Student: Which surface does this 66-residue minibinder cover on SdhE, the FAD assembly factor from Gammaproteobacteria?

The target is: MEPDSRTRWRCRRGMLENDWLLGQFLAQGYAQLDQEGRDAFERLLDYPDNVLLDVVMGRQTTVDDGIARLVPAIRAAAQAAPAP

The starting binder is: SYEPPLRAEFELLMAMRRHGLPVPEMLERVFRRLRAEAGSPAAREARRRVERDPRLARRLAEFEAQ

Backbone model:
């Protein structure tokens, strides 16, 4: 399922690292999410910018199992990003 | 707690640097892991790649001199 306009807007946060990471995931991984994955993604977007970045980078754990399962997919999409 | 494999973290670092992102905390974390996991194949490979890049090699040397 493709992300809607609200989800796309929520991924543009004004922090360069998060905007890039989330943008790559929207392009490379979001469509493969089931409903539980999409719900977890919306909860991830509720995190403050610094917490979101730390969770995705592996600097901080999350007690939300749905978010934790997303982190490898977000990182994989970033690694698959086409060369600039 | 979740700890990504060193290879995955190194590849993410390299991807973000290729795209021009300033990722100083991730760079320092990777360098600490290169030292802590020095015997592993992933650390040896990542270290070789760092040493082939003059800017990263300088950053690593500065990190190790601390």
């Amino acid at each position: 399922m493709e992300p809607d306009s609200r989800t796309r807007w929520r991924c543009r946060r004004g922090m360069l690292e998060n905007d890039w990471l989330l943008g790559q995931f929207l392009a490379q991984g979001y469509a493969q999410l089931d409903q539980e994955g999409r719900d977890a993604f919306e909860r991830l977007l509720d995190y403050p910018d610094n917490v979101l970045l730390d969770v995705v980078m592996g600097r901080q754990t999350t007690v939300d199992d749905g978010i934790a399962r997303l982190v490898p997919a977000i990182r994989a999409a970033a690694q698959a990003a086409p060369a600039p | 707690s979740y700890e990504p494999p060193l290879r995955a973290e190194f590849e993410l670092l390299m991807a973000m640097r290729r795209h021009g992102l300033p990722v100083p905390e991730m760079l320092e974390r990777v360098f600490r892991r290169l030292r802590a996991e020095a015997g592993s194949p992933a650390a040896r490979e990542a270290r070789r790649r760092v040493e082939r890049d003059p800017r990263l090699a300088r950053r690593l040397a500065e990190f190790e001199a601390q």

Tutor: It covers a helical patch around target Leu16, Glu17 and Trp20, the stretch from Met57 to Arg59, and Arg75 onward into the tail. All structures and outcomes here come from modelling the complex, not from measurement.

Student: The first trial changes binder alanine 8 to valine and glutamate 25 to glutamine. What happens?

Tutor: Ala8 has a backbone hydrogen bond to target Gln79, while Glu25 has no steady partner. Predicted binding is stronger, making this the incumbent, the design that further swaps build on. Val8 rests against target Arg75, and binder Glu9 gains a salt bridge to target Arg59. Added nonpolar surface may help, though neither swap is isolated.

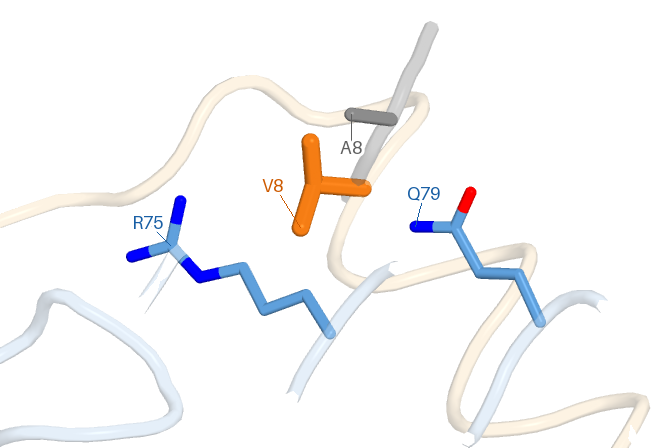
Alanine 8 to valine near target Arg75 and Gln79, with the old side chain gray, the new orange and target residues blue. In every panel, a dashed line is a polar contact in that particular model; some don't hold up in repeat predictions, and the text doesn't count them.

Student: What about glutamate 11 to glutamine with alanine 15 to isoleucine?

Tutor: These first-helix residues touch target Gln79 and Trp20, respectively. The pair is strongly disfavored by the calculation. No reliable binding arrangement emerges; perhaps isoleucine crowds the site.

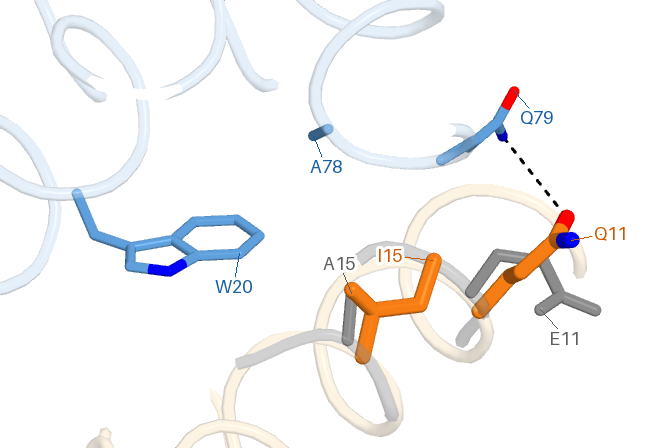
Alanine 15 to isoleucine and glutamate 11 to glutamine, near target Trp20 and Gln79.

Student: And leucine 12 to valine?

Tutor: Leu12, in the first helix, lies against target Met57. The swap is expected to enhance affinity and is kept. Val12 touches both Met57 and target Arg75, suggesting that a shorter nonpolar group fits more comfortably.

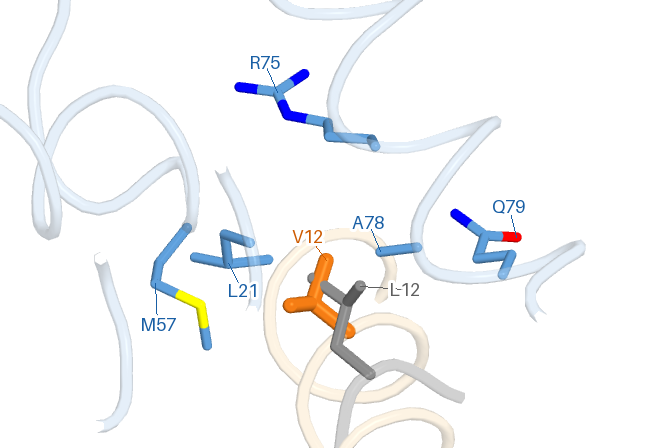
Leucine 12 to valine, near target Met57 and Arg75.

Student: Proline 5 to aspartate with glutamate 9 to valine?

Tutor: Pro5 grazes target Met57 and Gly58; Glu9 touches Met57 and pairs with Arg59. Predicted affinity is much lower. The binder's placement becomes uncertain, plausibly because valine cannot form that salt bridge.

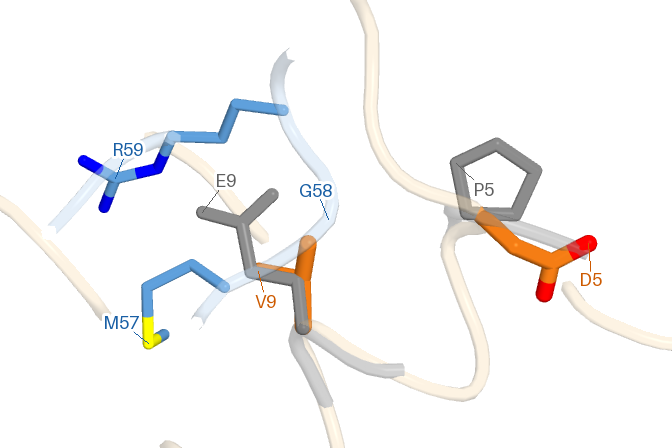
Proline 5 to aspartate and glutamate 9 to valine, overlaid on the earlier pose near target Met57 and Arg59.

Student: Suppose glutamate 11 to glutamine comes with alanine 15 to serine?

Tutor: Glu11 contacts target Gln79, and Ala15 now only brushes Trp20, Ala78 and Gln79. This trial is far inferior by the score. Gln11 hydrogen-bonds to Gln79 and Ser15 to the Ala78 backbone, but binder Val8 and Glu9 lose packing, which may outweigh those bonds.

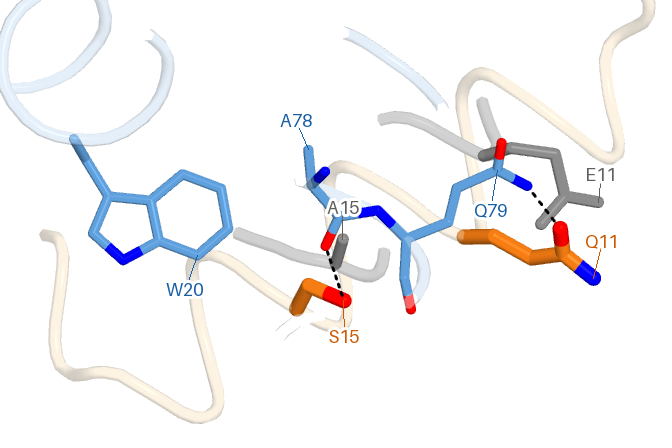
Alanine 15 to serine and glutamate 11 to glutamine, near target Ala78 and Gln79.

Student: How about proline 4 to serine, leucine 21 to glutamine and proline 24 to glutamate?

Tutor: Only Leu21, in a binder loop, has steady contacts, with target Leu16 and Trp20. Predicted binding is much stronger, and all three swaps join the incumbent. Gln21 retains Trp20, while binder Pro5 settles against target Gly58 and Arg59, and Val8 reaches target Met57. The first helix may be seated better, but no single swap can take credit.

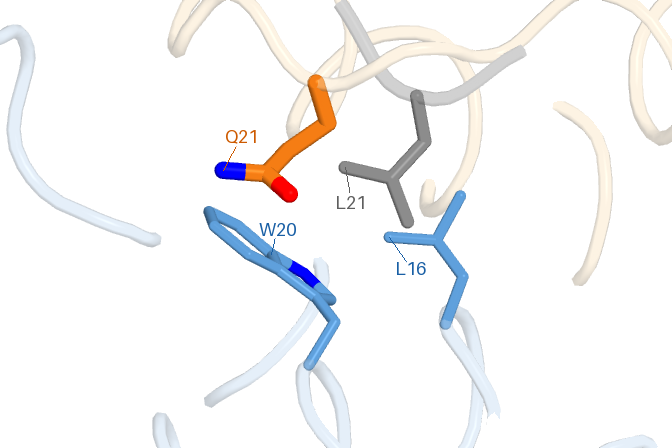
Leucine 21 to glutamine, near target Leu16 and Trp20.

Student: Glutamate 3 to arginine with proline 22 to alanine?

Tutor: Both sit in loops, Glu3 skimming target Arg75 and Gln79, and Pro22 leaning on target Leu16. The pair is expected to reduce affinity sharply. Ala22 scarcely reaches Leu16, and Arg3 only grazes Gln79. Lost packing or added positive charge could be responsible.

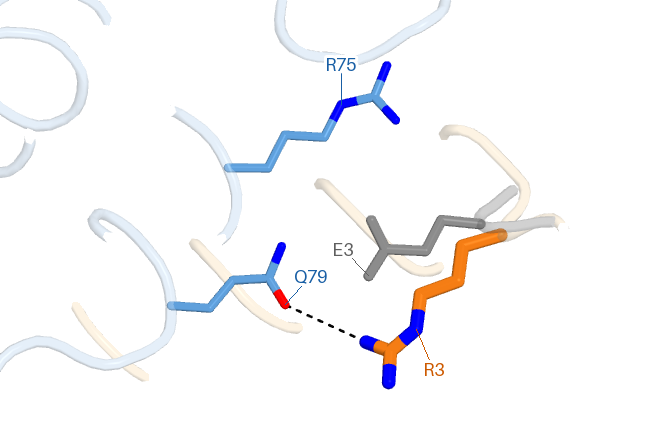
Glutamate 3 to arginine, near target Arg75 and Gln79.

Student: What does arginine 18 to isoleucine do?

Tutor: Arg18, in the first helix, hydrogen-bonds to the backbone of target Gln79. Predicted binding is far weaker. There is no dependable pose, probably because isoleucine's side chain cannot donate that bond.

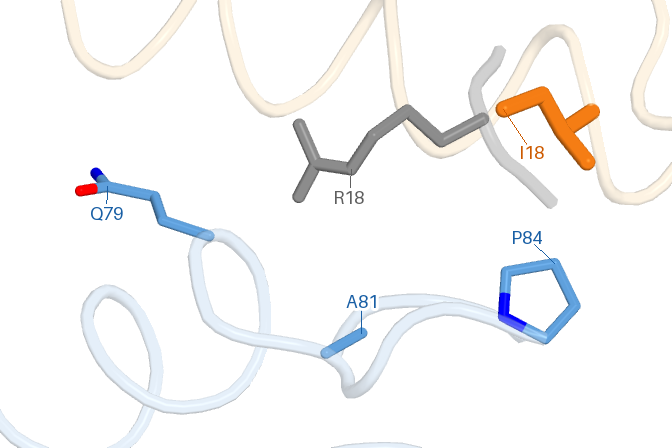
Arginine 18 to isoleucine, overlaid on the earlier pose near target Gln79.

Student: And glutamate 3 to arginine, valine 12 to isoleucine and histidine 19 to asparagine?

Tutor: Glu3 is peripheral, and Val12 touches target Leu21 and Met57. His19 nestles among target Trp20, Ala81, Ala83 and Pro84, hydrogen-bonding to the Pro82 backbone. The calculation heavily disfavors this trial. Ile12 adds target Ala78, but Asn19 keeps only Trp20, so releasing the tail likely contributes.

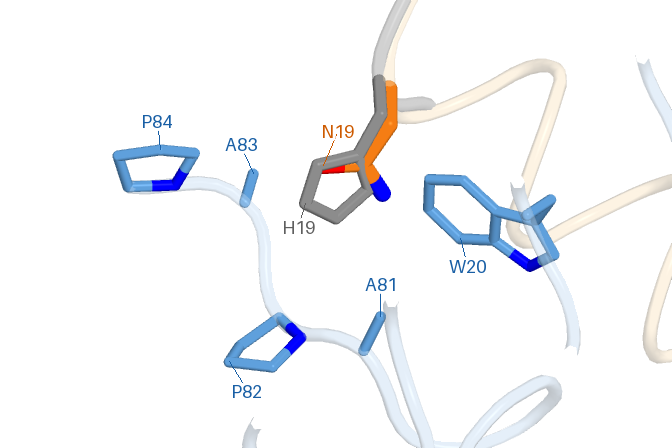
Histidine 19 to asparagine, near target Trp20 and Ala81 through Pro84.

Student: Valine 8 to tryptophan, glutamate 9 to leucine and methionine 16 to phenylalanine?

Tutor: Val8 meets target Met57 and Arg75, Glu9 bridges to Arg59, and Met16 covers target Leu16 and Trp20. Predicted affinity is far lower. No trustworthy pose remains; crowding and the missing charge are both plausible causes.

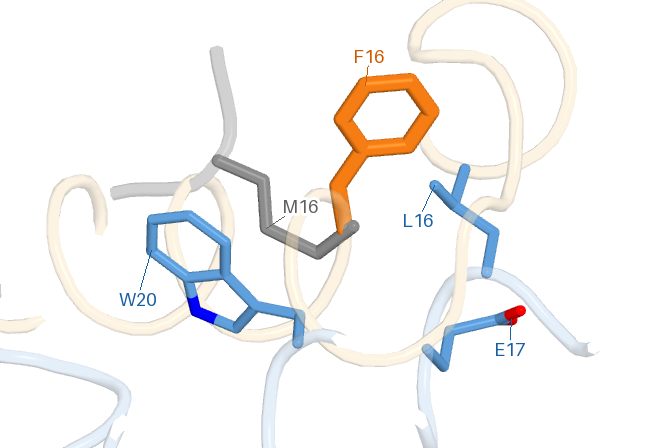
Methionine 16 to phenylalanine, overlaid on the earlier pose near target Leu16 and Trp20.

Student: What about glutamate 9 to leucine alone?

Tutor: Glu9 touches target Met57 besides pairing with Arg59. The swap is greatly inferior by the score. Placement is again uncertain, suggesting that a nonpolar group cannot replace the carboxylate.

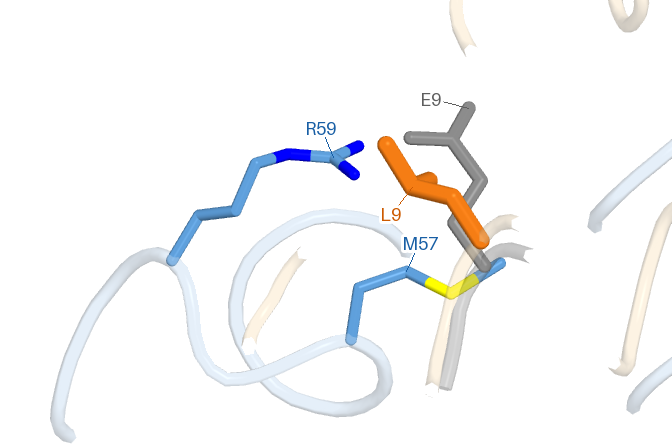
Glutamate 9 to leucine, overlaid on the earlier pose near target Met57 and Arg59.

Student: Glutamate 3 to aspartate with arginine 18 to valine?

Tutor: Glu3 brushes target Arg75 and Gln79, and Arg18 bonds to the Gln79 backbone. Predicted binding is much weaker. The complex is unresolved, which fits a need for Arg18's hydrogen bond, although aspartate may contribute.

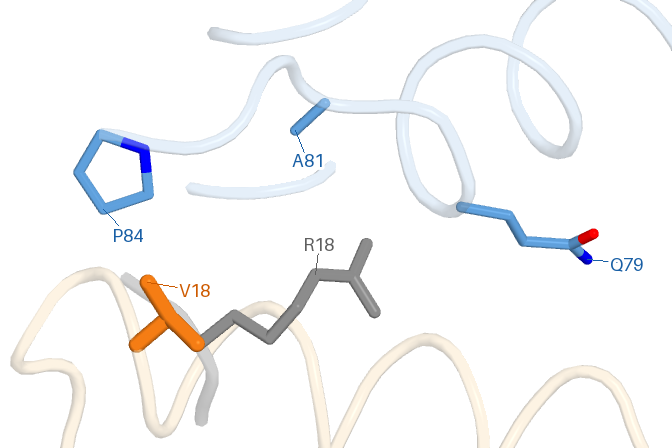
Arginine 18 to valine, overlaid on the earlier pose near target Gln79.

Student: How do arginine 18 to glycine, methionine 26 to leucine and arginine 29 to histidine fare?

Tutor: Arg18 holds target Gln79. From the second helix, Met26 touches target Glu17 and Arg29 forms a salt bridge with it. The set is expected to reduce affinity greatly. Leu26 shifts to target Met57, His29 to Arg59, and Gly18 merely grazes Pro84. Losing both polar links may explain the drop.

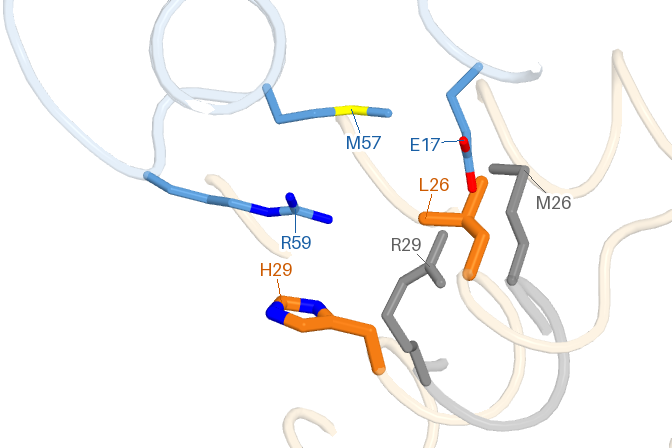
Methionine 26 to leucine and arginine 29 to histidine, near target Glu17, Met57 and Arg59.

Student: And glutamine 21 to leucine with glutamate 24 to proline?

Tutor: Gln21 touches target Trp20; Glu24 has no steady partner. This reversal is strongly disfavored by the calculation. Binder Leu21 still meets Trp20, but the contacts that Pro5 and Val8 gained earlier disappear. Since Ser4 remains, one or both of Gln21 and Glu24 apparently support that seating.

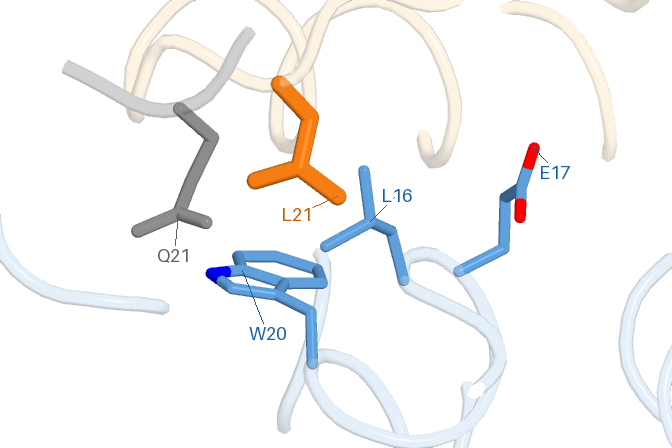
Glutamine 21 to leucine, near target Leu16, Glu17 and Trp20.

Student: Glutamate 3 to arginine, valine 8 to isoleucine and proline 22 to lysine?

Tutor: Glu3 skims target Arg75 and Gln79, Val8 contacts Met57 and Arg75, and Pro22 rests on Leu16. Predicted affinity is lower. Ile8 keeps both partners, but Lys22 hardly reaches Leu16 and Arg3 has no steady contact, so the loop swaps seem likelier causes.

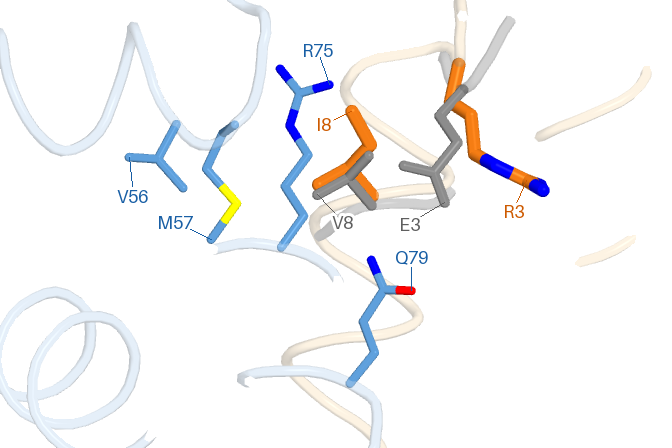
Valine 8 to isoleucine and glutamate 3 to arginine, near target Met57 and Arg75.

Student: What of glutamate 11 to tyrosine, alanine 15 to tyrosine and histidine 19 to valine?

Tutor: Glu11 and Ala15 lie against target Gln79, while His19 holds Trp20 and the tail. The result is far inferior by the score. No clear pose emerges; the rings may be too bulky, and valine lacks histidine's hydrogen-bonding group.

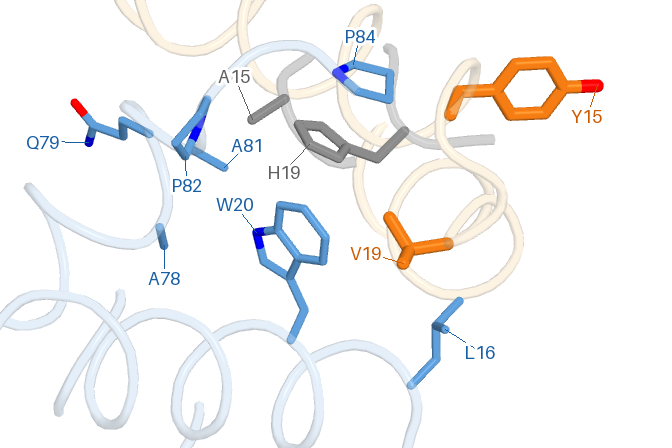
Histidine 19 to valine and alanine 15 to tyrosine, overlaid on the earlier pose near target Trp20, Gln79 and Pro82.

Student: And glutamate 3 to arginine by itself?

Tutor: Glu3 has only glancing contact with target Arg75 and Gln79. Predicted binding is far weaker. Arg3 still grazes Gln79, so contacts do not explain this well; repulsion from Arg75 is one possibility.

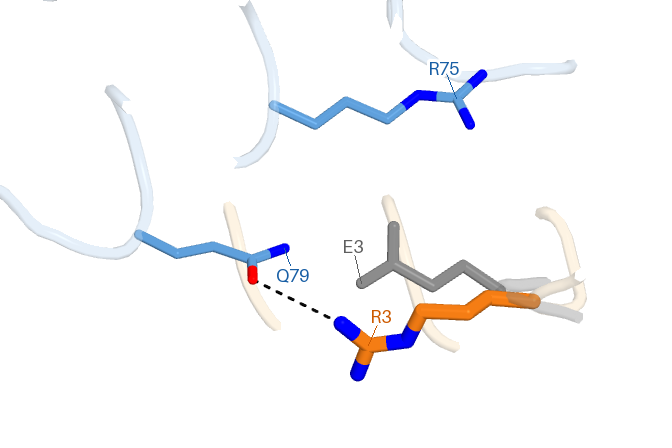
Glutamate 3 to arginine, near target Arg75 and Gln79.

Student: Glutamate 3 to proline?

Tutor: Starting from those same glancing contacts, predicted affinity is essentially unchanged, and the incumbent stays. Pro3 brushes target Arg75. The negative charge therefore seems dispensable here.

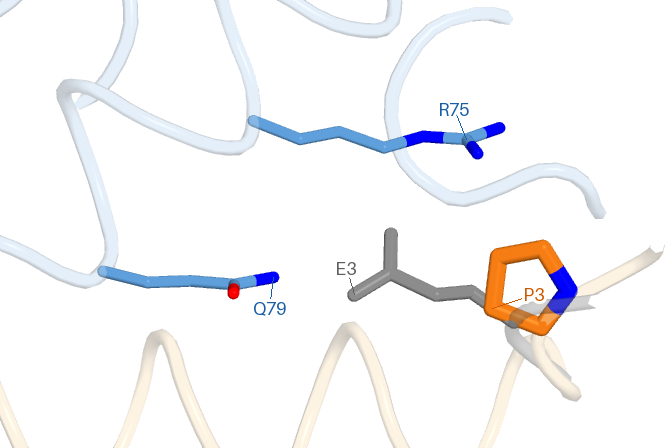
Glutamate 3 to proline, near target Arg75 and Gln79.

Student: Which design comes out best?

Tutor: The incumbent carrying Ser4, Val8, Val12, Gln21, Glu24 and Gln25. Its predicted binding is much stronger than the starting design's, and its interface is modelled with confidence.

Its sequence is: SYESPLRVEFEVLMAMRRHGQPVEQMLERVFRRLRAEAGSPAAREARRRVERDPRLARRLAEFEAQ

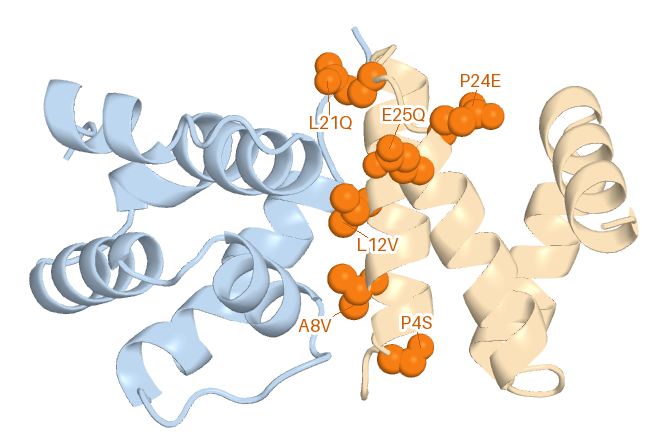
The final complex, with the target pale blue, the binder pale orange and changed side chains as orange spheres.

Student: So what does this target want from a binder?

Tutor: The predictions favor a first helix with modest nonpolar side chains: Val8 and Val12 against target Met57, Ala15 beside target Gln79, and Met16 over target Leu16 and Trp20. Around these they favor polar anchors, with binder Glu9 pairing with Arg59, Arg18 bonding to the Gln79 backbone, and His19 holding the tail. Single swaps support Glu9 and Arg18. The case for His19, Ala15, Met16, Val8, the Gln21 and Glu24 pair, Pro22 on target Leu16, and Arg29 opposite target Glu17 rests on combined swaps.

They disfavor nonpolar replacements at binder positions 9 and 18, arginine at 3, and the tested combinations that put bulky rings on the first helix. Extra hydrogen bonds are no guarantee of higher predicted affinity when packing is lost elsewhere.